The target is a DUF6504 domain-containing protein from Chloroflexota, or possibly one domain of it. Its site combines strands and loops, with hydrophobic side chains among charged ones, and the binder is an antibody Fv.

Target sequence: MTRLLQPAERITVDLEDGAPVRFVWRGRDHRVLYLVNRWRADAEWWRVRQWREHYKLITDSGLLLVIYYDLSREAWYVQQVYD

Starting design: VH: DVQLQESGPSLVKPSQTLSLTCSVTGDSISRHQWSWIRKFPGNRLEYMGYVTFSGSTYYNPSLKSRISITRDTSKNQYYLDLNSVTTEDTATYYCANLGNGYWGQGTLVTVSA VL: DIVLTQSPATLSVTPGNSVSLSCRASQSIGDALHWYQQKSHESPRLLIKFNNELQSGIPSRFSGSGSGTDFTLSINSVETEDFGMYFCQQVDSLPYTFGGGTKLEIK

Computed backbone of the complex, before any changes:
Amino acid sequence: MTRLLQPAERITVDLEDGAPVRFVWRGRDHRVLYLVNRWRADAEWWRVRQWREHYKLITDSGLLLVIYYDLSREAWYVQQVYD
Amino acid sequence: DVQLQESGPSLVKPSQTLSLTCSVTGDSISRHQWSWIRKFPGNRLEYMGYVTFSGSTYYNPSLKSRISITRDTSKNQYYLDLNSVTTEDTATYYCANLGNGYWGQGTLVTVSA
Amino acid sequence: DIVLTQSPATLSVTPGNSVSLSCRASQSIGDALHWYQQKSHESPRLLIKFNNELQSGIPSRFSGSGSGTDFTLSINSVETEDFGMYFCQQVDSLPYTFGGGTKLEIK
């Protein structure tokens, strides 16, 4: 079961070697244990309005979630949380 | 305080490769998205492409695969290579972090025989 | 590509008066429009992000309005340092594109 966050919640992400390793969400620190999947929502000739780079992560706090980087806003967001 | 500075040749001959360096101080290129933009004579601006913190790139299709954007995180620099230039590539080239509004001062590159 | 059309091409104004600069997009871009100022021999200076987010250090006499396809940059009580070129940029879709510019000059 998944919960989409509407609106997506802005977060602060720490990077190592270009990959997320830690983020703060709702006042709590989360360390990334595993990168499950990574994908881009590119603006193909389909006129996609938003460019996002998505990361599905497992954290030390027991979360399975998707965060993304919005290329035009240059900011990170939590999009989806799995139960 | 973030600063960007372009460097490279100001004159390039047709058919050669135009190579520019953007040196960034005050922030790490591993944390942001970094772009190249050029301004032609007559004030027309063209977005050329980017490289991200993860090393992903985008290139404007108008440049027909002549463009390459790379980076060296140890030097905190990123680079533009534009192959097979013609006189129509004469422009002022800017490096930029668009999201925060940081631009280099620009470097004029003239393509002339 | 999304075409941005700026009008007028040139706008002459006496300092102290207010002006509005237009940017029109060939398709809806929501609020994904930036405004820049560029003076002679300088790099572009970001004034406004996402239509109405005034950037730090930019005087409050600058403001942005509009949405979708029609956008306006307003300058209340133009000062002599405001003369120069103004560009809009869309960041909705790649490749990002720029308008042709409006030259603001002293009347």

Numbering is sequential along each chain. Initially, heavy-chain Phe53 rests against target Leu15, Gly18, Tyr69 and Trp76, while the light chain meets target loop residues Arg49, Trp51, Ser72 and Arg73. All structures and outcomes are computed predictions, untested by experiment. Each trial modifies the best design so far, called the parent.

## Trial 1: light-chain I29V

Ile29, in CDR-L1, has no stable target contact. Predicted affinity is essentially unchanged with valine, and the parent stays. Val29 also makes no contact, although heavy-chain Gln33 loses its packing against target Leu71, and light-chain Phe50 against target Ser72.

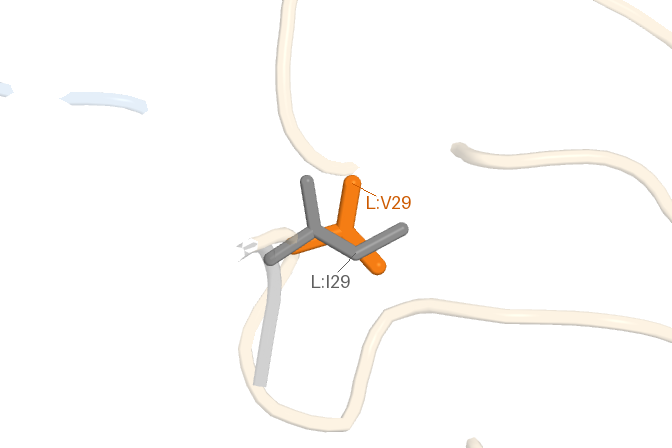
Light-chain I29V, with the old side chain gray and the new orange; target residues, otherwise blue, are too distant to appear. Each close-up shows one of several predicted models, with close polar atoms joined by dashes; only those that persist from model to model count as bonds in the text.

## Trial 2: heavy-chain T52D and F53Y

In CDR-H2, Thr52 grazes target Leu71, and Phe53 occupies its largely hydrophobic patch. The pair ranks worse and is dropped. No reliable pose emerges; a carboxylate near target Glu53 or a hydroxyl in that patch could be responsible.

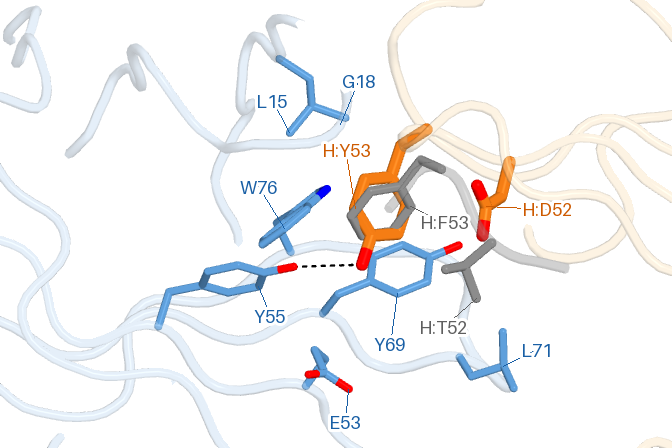
Heavy-chain T52D and F53Y with target Leu15, Glu53, Tyr69, Leu71 and Trp76.

## Trial 3: heavy-chain Y50F and S54D

In CDR-H2, Tyr50 lies against target Leu71, and Ser54 hydrogen-bonds to target Arg38 and Glu53. The variant ranks level with the parent, which is retained. In a shifted pose, Phe50 also reaches target Trp51, and Asp54 forms salt bridges with target Arg38 and Arg40. Repulsion from nearby target Glu53 may offset these gains.

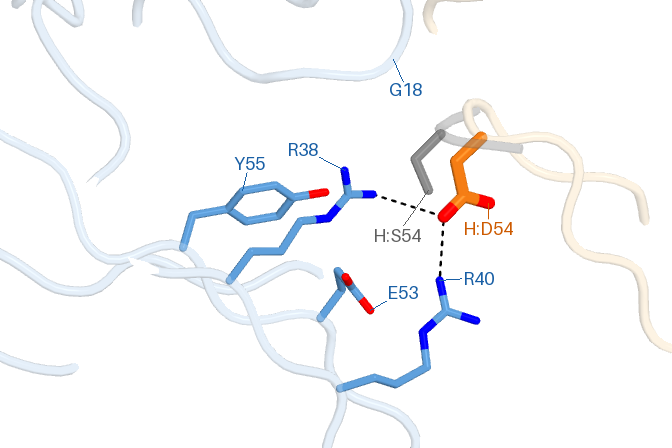
Heavy-chain S54D with target Arg38, Arg40 and Glu53.

## Trial 4: heavy-chain T52S and light-chain S93D

Thr52 brushes target Leu71, as CDR-L3 Ser93 does target Trp51. Predicted affinity rises, and both substitutions are carried forward. Asp93 hydrogen-bonds to target Trp51, whose indole NH suits a carboxylate, while Ser52 makes only marginal contacts. Heavy-chain Gln33 gains hydrogen bonds to target Tyr69, Glu74 and the Leu71 backbone, and heavy-chain Asn97 loses its bond to target Glu74. The new bonds plausibly help, but neither substitution is isolated.

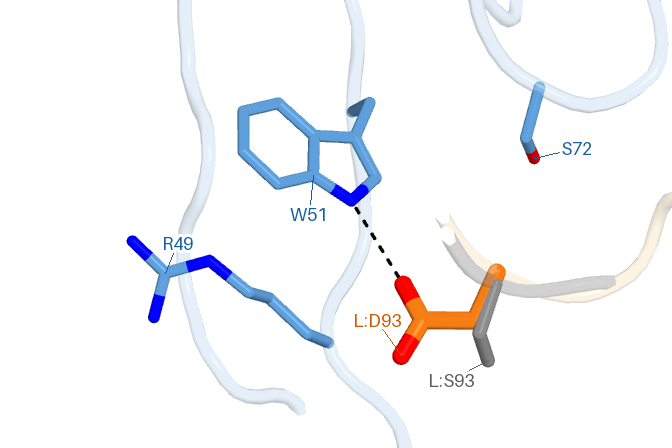
Light-chain S93D with target Arg49, Trp51 and Ser72, the old binder overlaid on the new pose.

## Trial 5: heavy-chain S56Q and light-chain D92S

CDR-H2 Ser56 hydrogen-bonds to target Glu53. CDR-L3 Asp92 now forms a salt bridge with target Arg73 and bonds through its backbone to target Ser72. Predicted affinity holds steady, so neither substitution is kept. The pose shifts: Gln56 loses contact, while Ser92 hydrogen-bonds to target Val48 and Arg49, perhaps compensating.

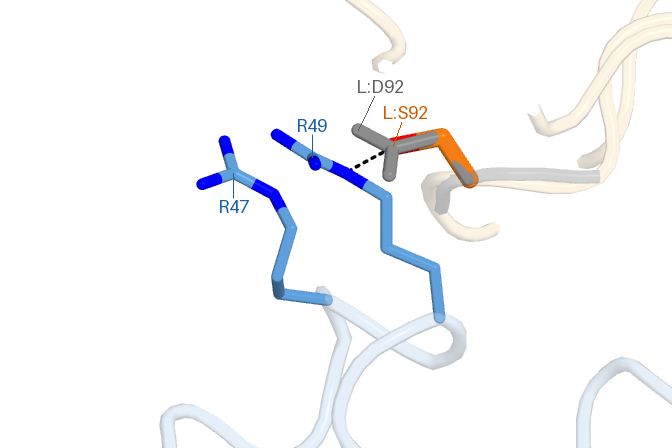
Light-chain D92S with target Arg47 and Arg49, the old binder overlaid on the new pose.

## Trial 6: heavy-chain S30T

Ser30, in CDR-H1, lightly contacts target Leu15, Asp17 and Gly18. The ranking is about the same, and the parent stays. Thr30 packs against target Asp17 and shares a backbone hydrogen bond with target Gly18, contacts that apparently add little.

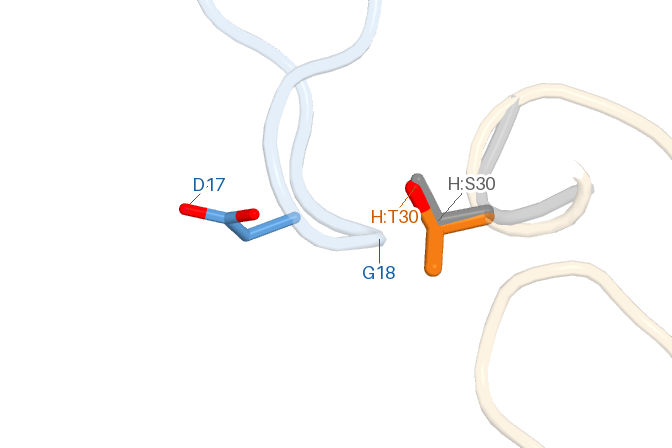
Heavy-chain S30T with target Asp17 and Gly18.

## Trial 7: heavy-chain R31G and G99N

CDR-H1 Arg31 hydrogen-bonds to the backbone of target Leu15, and the backbone of CDR-H3 Gly99 bonds to target Glu74. Predicted affinity falls sharply, and the pair is discarded. The complex cannot be modelled confidently. Position 99 may lack room for a side chain, or Gly31 may loosen its loop.

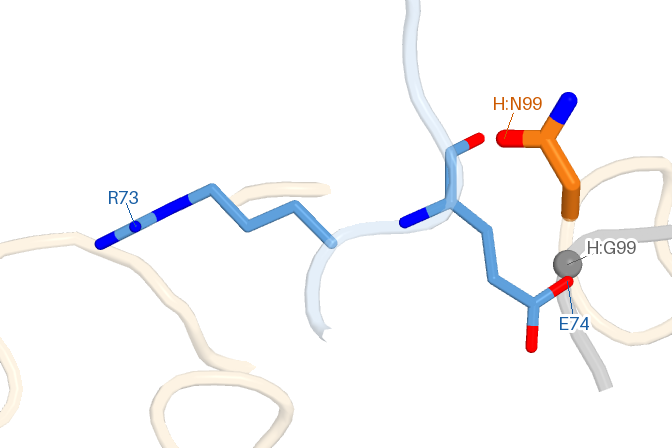
Heavy-chain G99N with target Arg73 and Glu74.

## Trial 8: light-chain G30D

Gly30, in CDR-L1, makes no lasting target contact. Aspartate is expected to leave affinity unchanged and is not adopted. It only skims target Arg73, probably too loosely to benefit from the opposite charge.

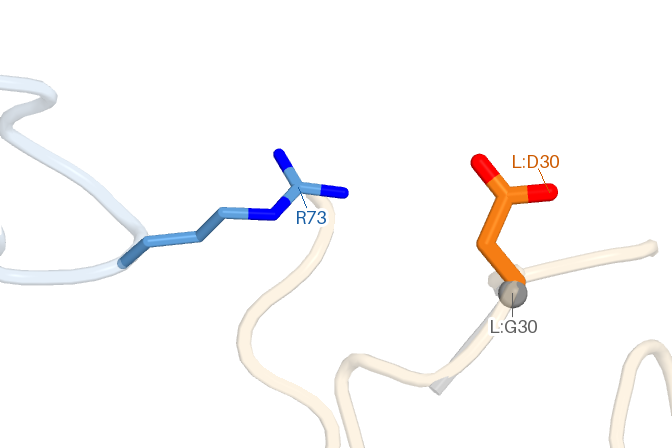
Light-chain G30D with target Arg73.

## Trial 9: light-chain A32W and D93H

CDR-L1 Ala32 grazes target Arg73, and Asp93 hydrogen-bonds to target Trp51. This variant ranks far worse and is set aside. Without a dependable pose, crowding by tryptophan and loss of the aspartate's bond remain only possible explanations.

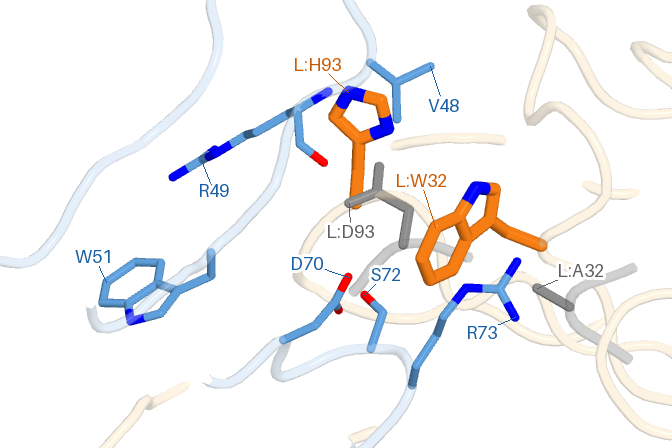
Light-chain A32W and D93H with target Arg49, Trp51, Ser72 and Arg73.

## Trial 10: light-chain N51A

Asn51, in CDR-L2, has no persistent target partner. Predicted affinity is similar, leaving the parent in place. Ala51 has no partner either, suggesting that this position contributes little.

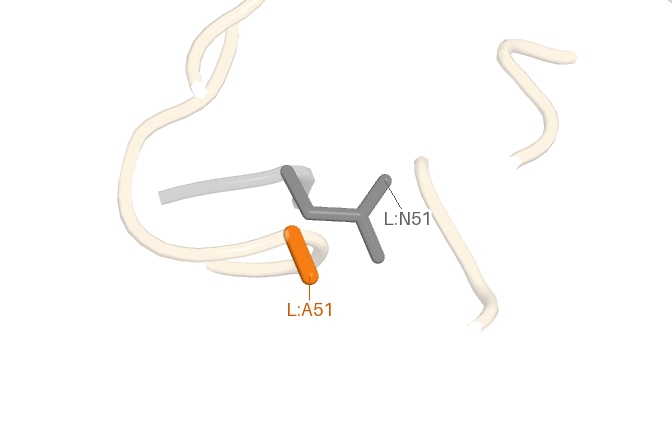
Light-chain N51A, with no target residue near enough to draw.

## Trial 11: heavy-chain Y50N and light-chain D92L

Tyr50 rests against target Leu71, while Asp92 engages target Ser72 and Arg73. Together the substitutions are expected to reduce affinity, and both are dropped. Asn50 merely brushes target Arg40, Leu92 lies against target Val48 and Arg49, and heavy-chain Gln33 loses its bonds to target Tyr69 and Glu74. Light-chain Asp31 takes over the salt bridge, which may not repay the lost aromatic packing and hydrogen bonds.

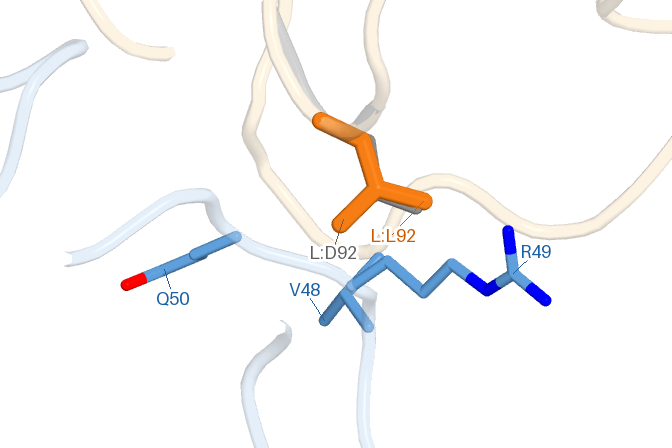
Light-chain D92L with target Val48, Arg49 and Gln50, the old binder overlaid on the new pose.

## Trial 12: light-chain D92R and L94F

In CDR-L3, Asp92 pairs with target Arg73, and Leu94 sits against target Trp51 and Ser72. Predicted affinity is much lower, so the parent stands. No pose is trustworthy. Charge reversal near target Arg73 could be repulsive, and the bulkier phenylalanine might fit poorly.

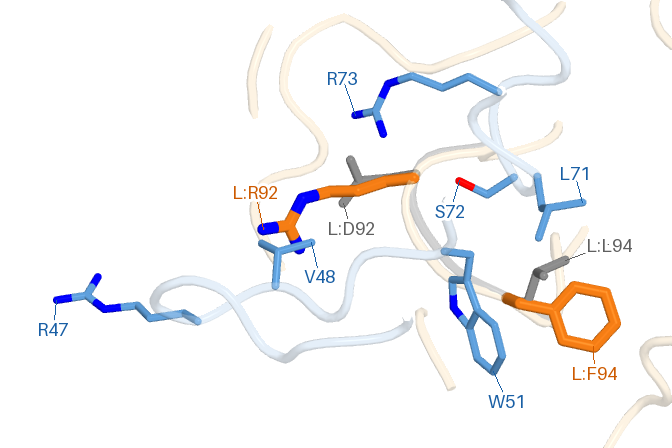
Light-chain D92R and L94F with target Trp51, Ser72 and Arg73, the variant overlaid on the parent's pose.

## Trial 13: heavy-chain S30T and T57I

Ser30 skims target Leu15, Asp17 and Gly18, and CDR-H2 Thr57 just reaches target Arg40. The variant ranks better and becomes the parent. Thr30 repeats its trial 6 contacts, heavy-chain Arg31 gains packing against target Leu15, and Ile57 has no stable contact. Because S30T alone is neutral, the gain appears to need T57I, alone or in combination, perhaps through an effect on loop shape.

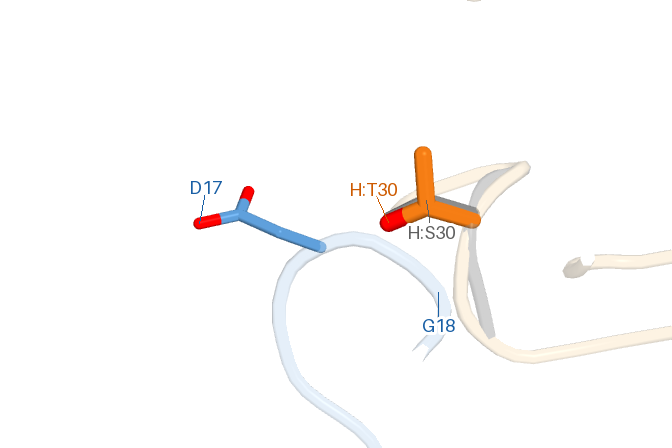
Heavy-chain S30T beside target Asp17 and Gly18.

## Trial 14: light-chain Y96T

Tyr96, in CDR-L3, hydrogen-bonds to target Glu74 and the backbones of target Leu71 and Ser72, also packing against the latter. Predicted affinity rises greatly, and Y96T is carried forward. Thr96 makes no lasting contact. The backbone of light-chain Asp93 gains a bond to target Ser72, while heavy-chain Thr30 loses its contacts with target Asp17 and Gly18. These changes do not explain the gain; possibly the smaller side chain lets the target loop settle with less strain.

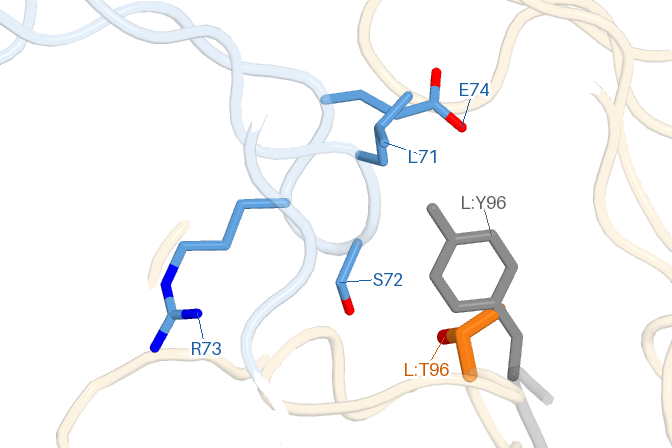
Light-chain Y96T with target Leu71, Ser72, Arg73 and Glu74.

## Trial 15: heavy-chain S35A and S52P

CDR-H1 Ser35 lightly contacts target Glu74, as Ser52 does target Glu53 and Leu71. The pair ranks far worse and is discarded. Ala35 loses contact, Pro52 grazes only target Glu53, and heavy-chain Ser54 loses its bond to target Arg38, although heavy-chain Thr30 regains its contacts. These modest changes hardly account for the drop; proline may distort CDR-H2, or the Ser35 hydroxyl may have a structural role.

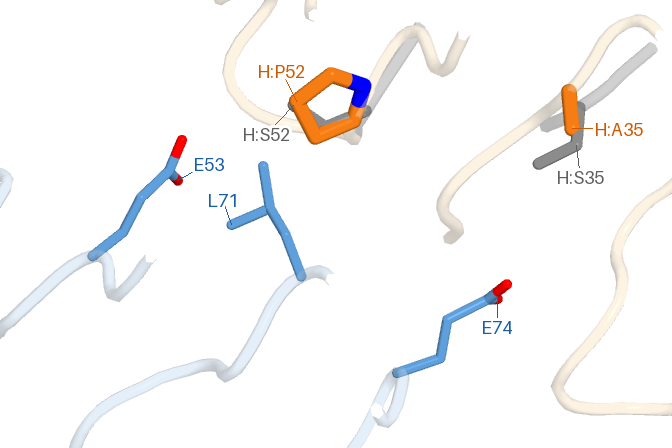
Heavy-chain S35A and S52P with target Glu53, Leu71 and Glu74.

## Trial 16: heavy-chain S52I

Ser52 sits at the edge of contact with target Glu53 and Leu71. Isoleucine leaves predicted affinity about level and is not kept. It packs against target Leu71, perhaps balancing the hydrogen bonds lost from heavy-chain Gln33 to target Glu74 and from light-chain Asp93 to target Ser72.

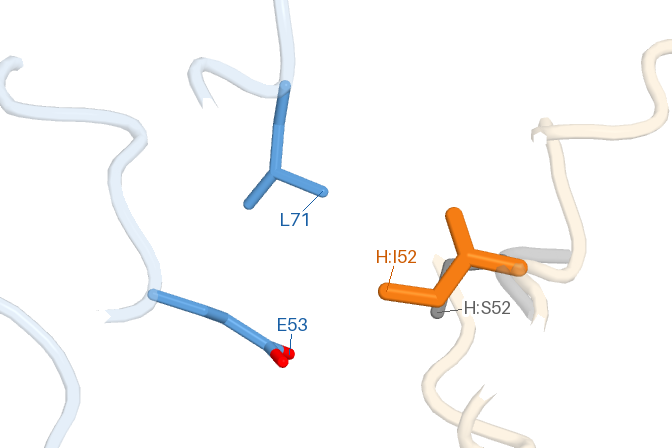
Heavy-chain S52I with target Glu53 and Leu71.

## Trial 17: heavy-chain R31K and light-chain V91I

Arg31 bonds to the backbone of target Leu15. CDR-L3 Val91 lies against target Arg73 and bonds through its backbone to target Ser72. The variant ranks alongside the parent, which remains. Lys31 only brushes target Leu15, suggesting that the arginine's bond is dispensable, while Ile91 preserves the valine's contacts.

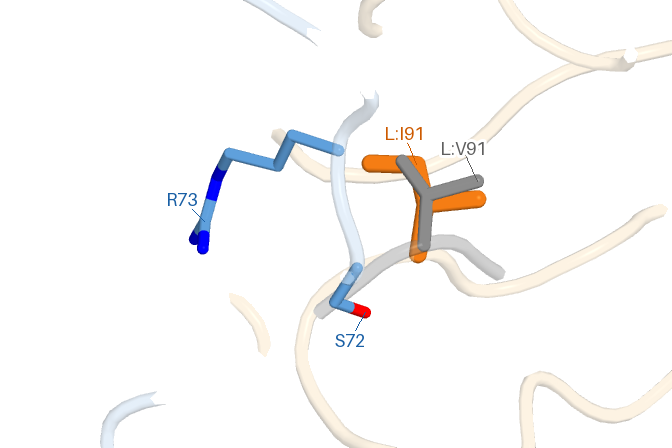
Light-chain V91I with target Ser72 and Arg73.

## Trial 18: heavy-chain Y50F

Tyr50 rests against target Leu71. Removing its hydroxyl makes no appreciable difference to predicted affinity, and the parent stays. Phe50 keeps the packing, so the ring seems sufficient, although heavy-chain Ser54 loses its bond to target Arg38.

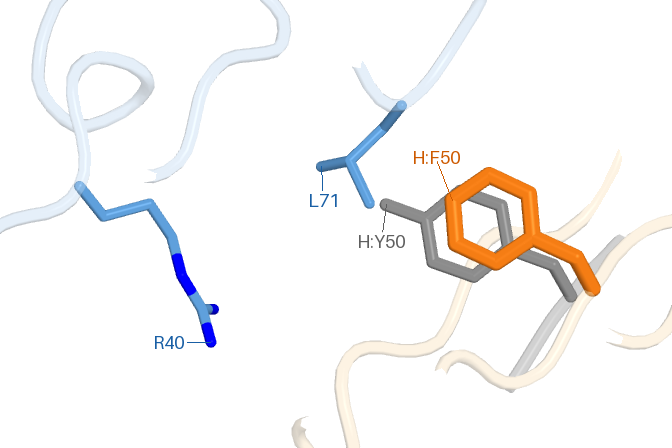
Heavy-chain Y50F with target Arg40 and Leu71.

## The resulting design

The best design comes from trial 14 and carries heavy-chain S30T, T52S and T57I with light-chain S93D and Y96T. It ranks far better than the start, with a confidently predicted interface.

Final design: VH: DVQLQESGPSLVKPSQTLSLTCSVTGDSITRHQWSWIRKFPGNRLEYMGYVSFSGSIYYNPSLKSRISITRDTSKNQYYLDLNSVTTEDTATYYCANLGNGYWGQGTLVTVSA VL: DIVLTQSPATLSVTPGNSVSLSCRASQSIGDALHWYQQKSHESPRLLIKFNNELQSGIPSRFSGSGSGTDFTLSINSVETEDFGMYFCQQVDDLPTTFGGGTKLEIK

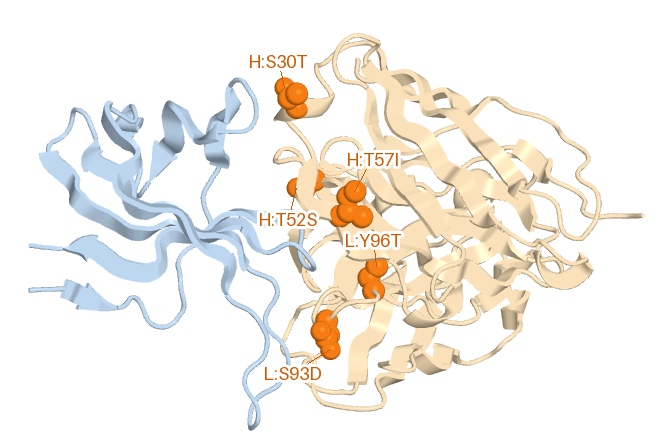
The final complex, with the target pale blue, the binder pale orange and side chains that differ from the start as orange spheres.

On the heavy chain, the predictions favor Phe53 against target Leu15, Tyr69 and Trp76, and an aromatic ring at position 50 against target Leu71. Polar residues complete this surface: Gln33 bonds to target Tyr69, Leu71 and Glu74, Ser54 to target Arg38 and Glu53, and the Gly99 backbone to target Glu74. Isoleucine is favored at position 57, at least alongside Thr30, despite lacking a stable contact.

On the light chain, they favor aliphatic residues at positions 91 and 94 against target Arg73 and Trp51, respectively, with Asp93 accepting a hydrogen bond from that tryptophan. Asp92 pairs with target Arg73, though serine is tolerated in one combination, and light-chain Phe50 and Glu53 engage target Arg10. The clearest single preference is for threonine over tyrosine at light-chain position 96, even at the cost of hydrogen bonds.

Every unfavorable result involves a pair, so individual blame is uncertain. The predictions argue for avoiding heavy-chain T52D with F53Y, R31G with G99N, and S35A with S52P; light-chain A32W with D93H, and D92R with L94F; and heavy-chain Y50N with light-chain D92L. The likely hazards are added bulk beside the target loop from Leu71 to Arg73, uncompensated like charges, lost aromatic packing and altered backbone freedom in the binding loops.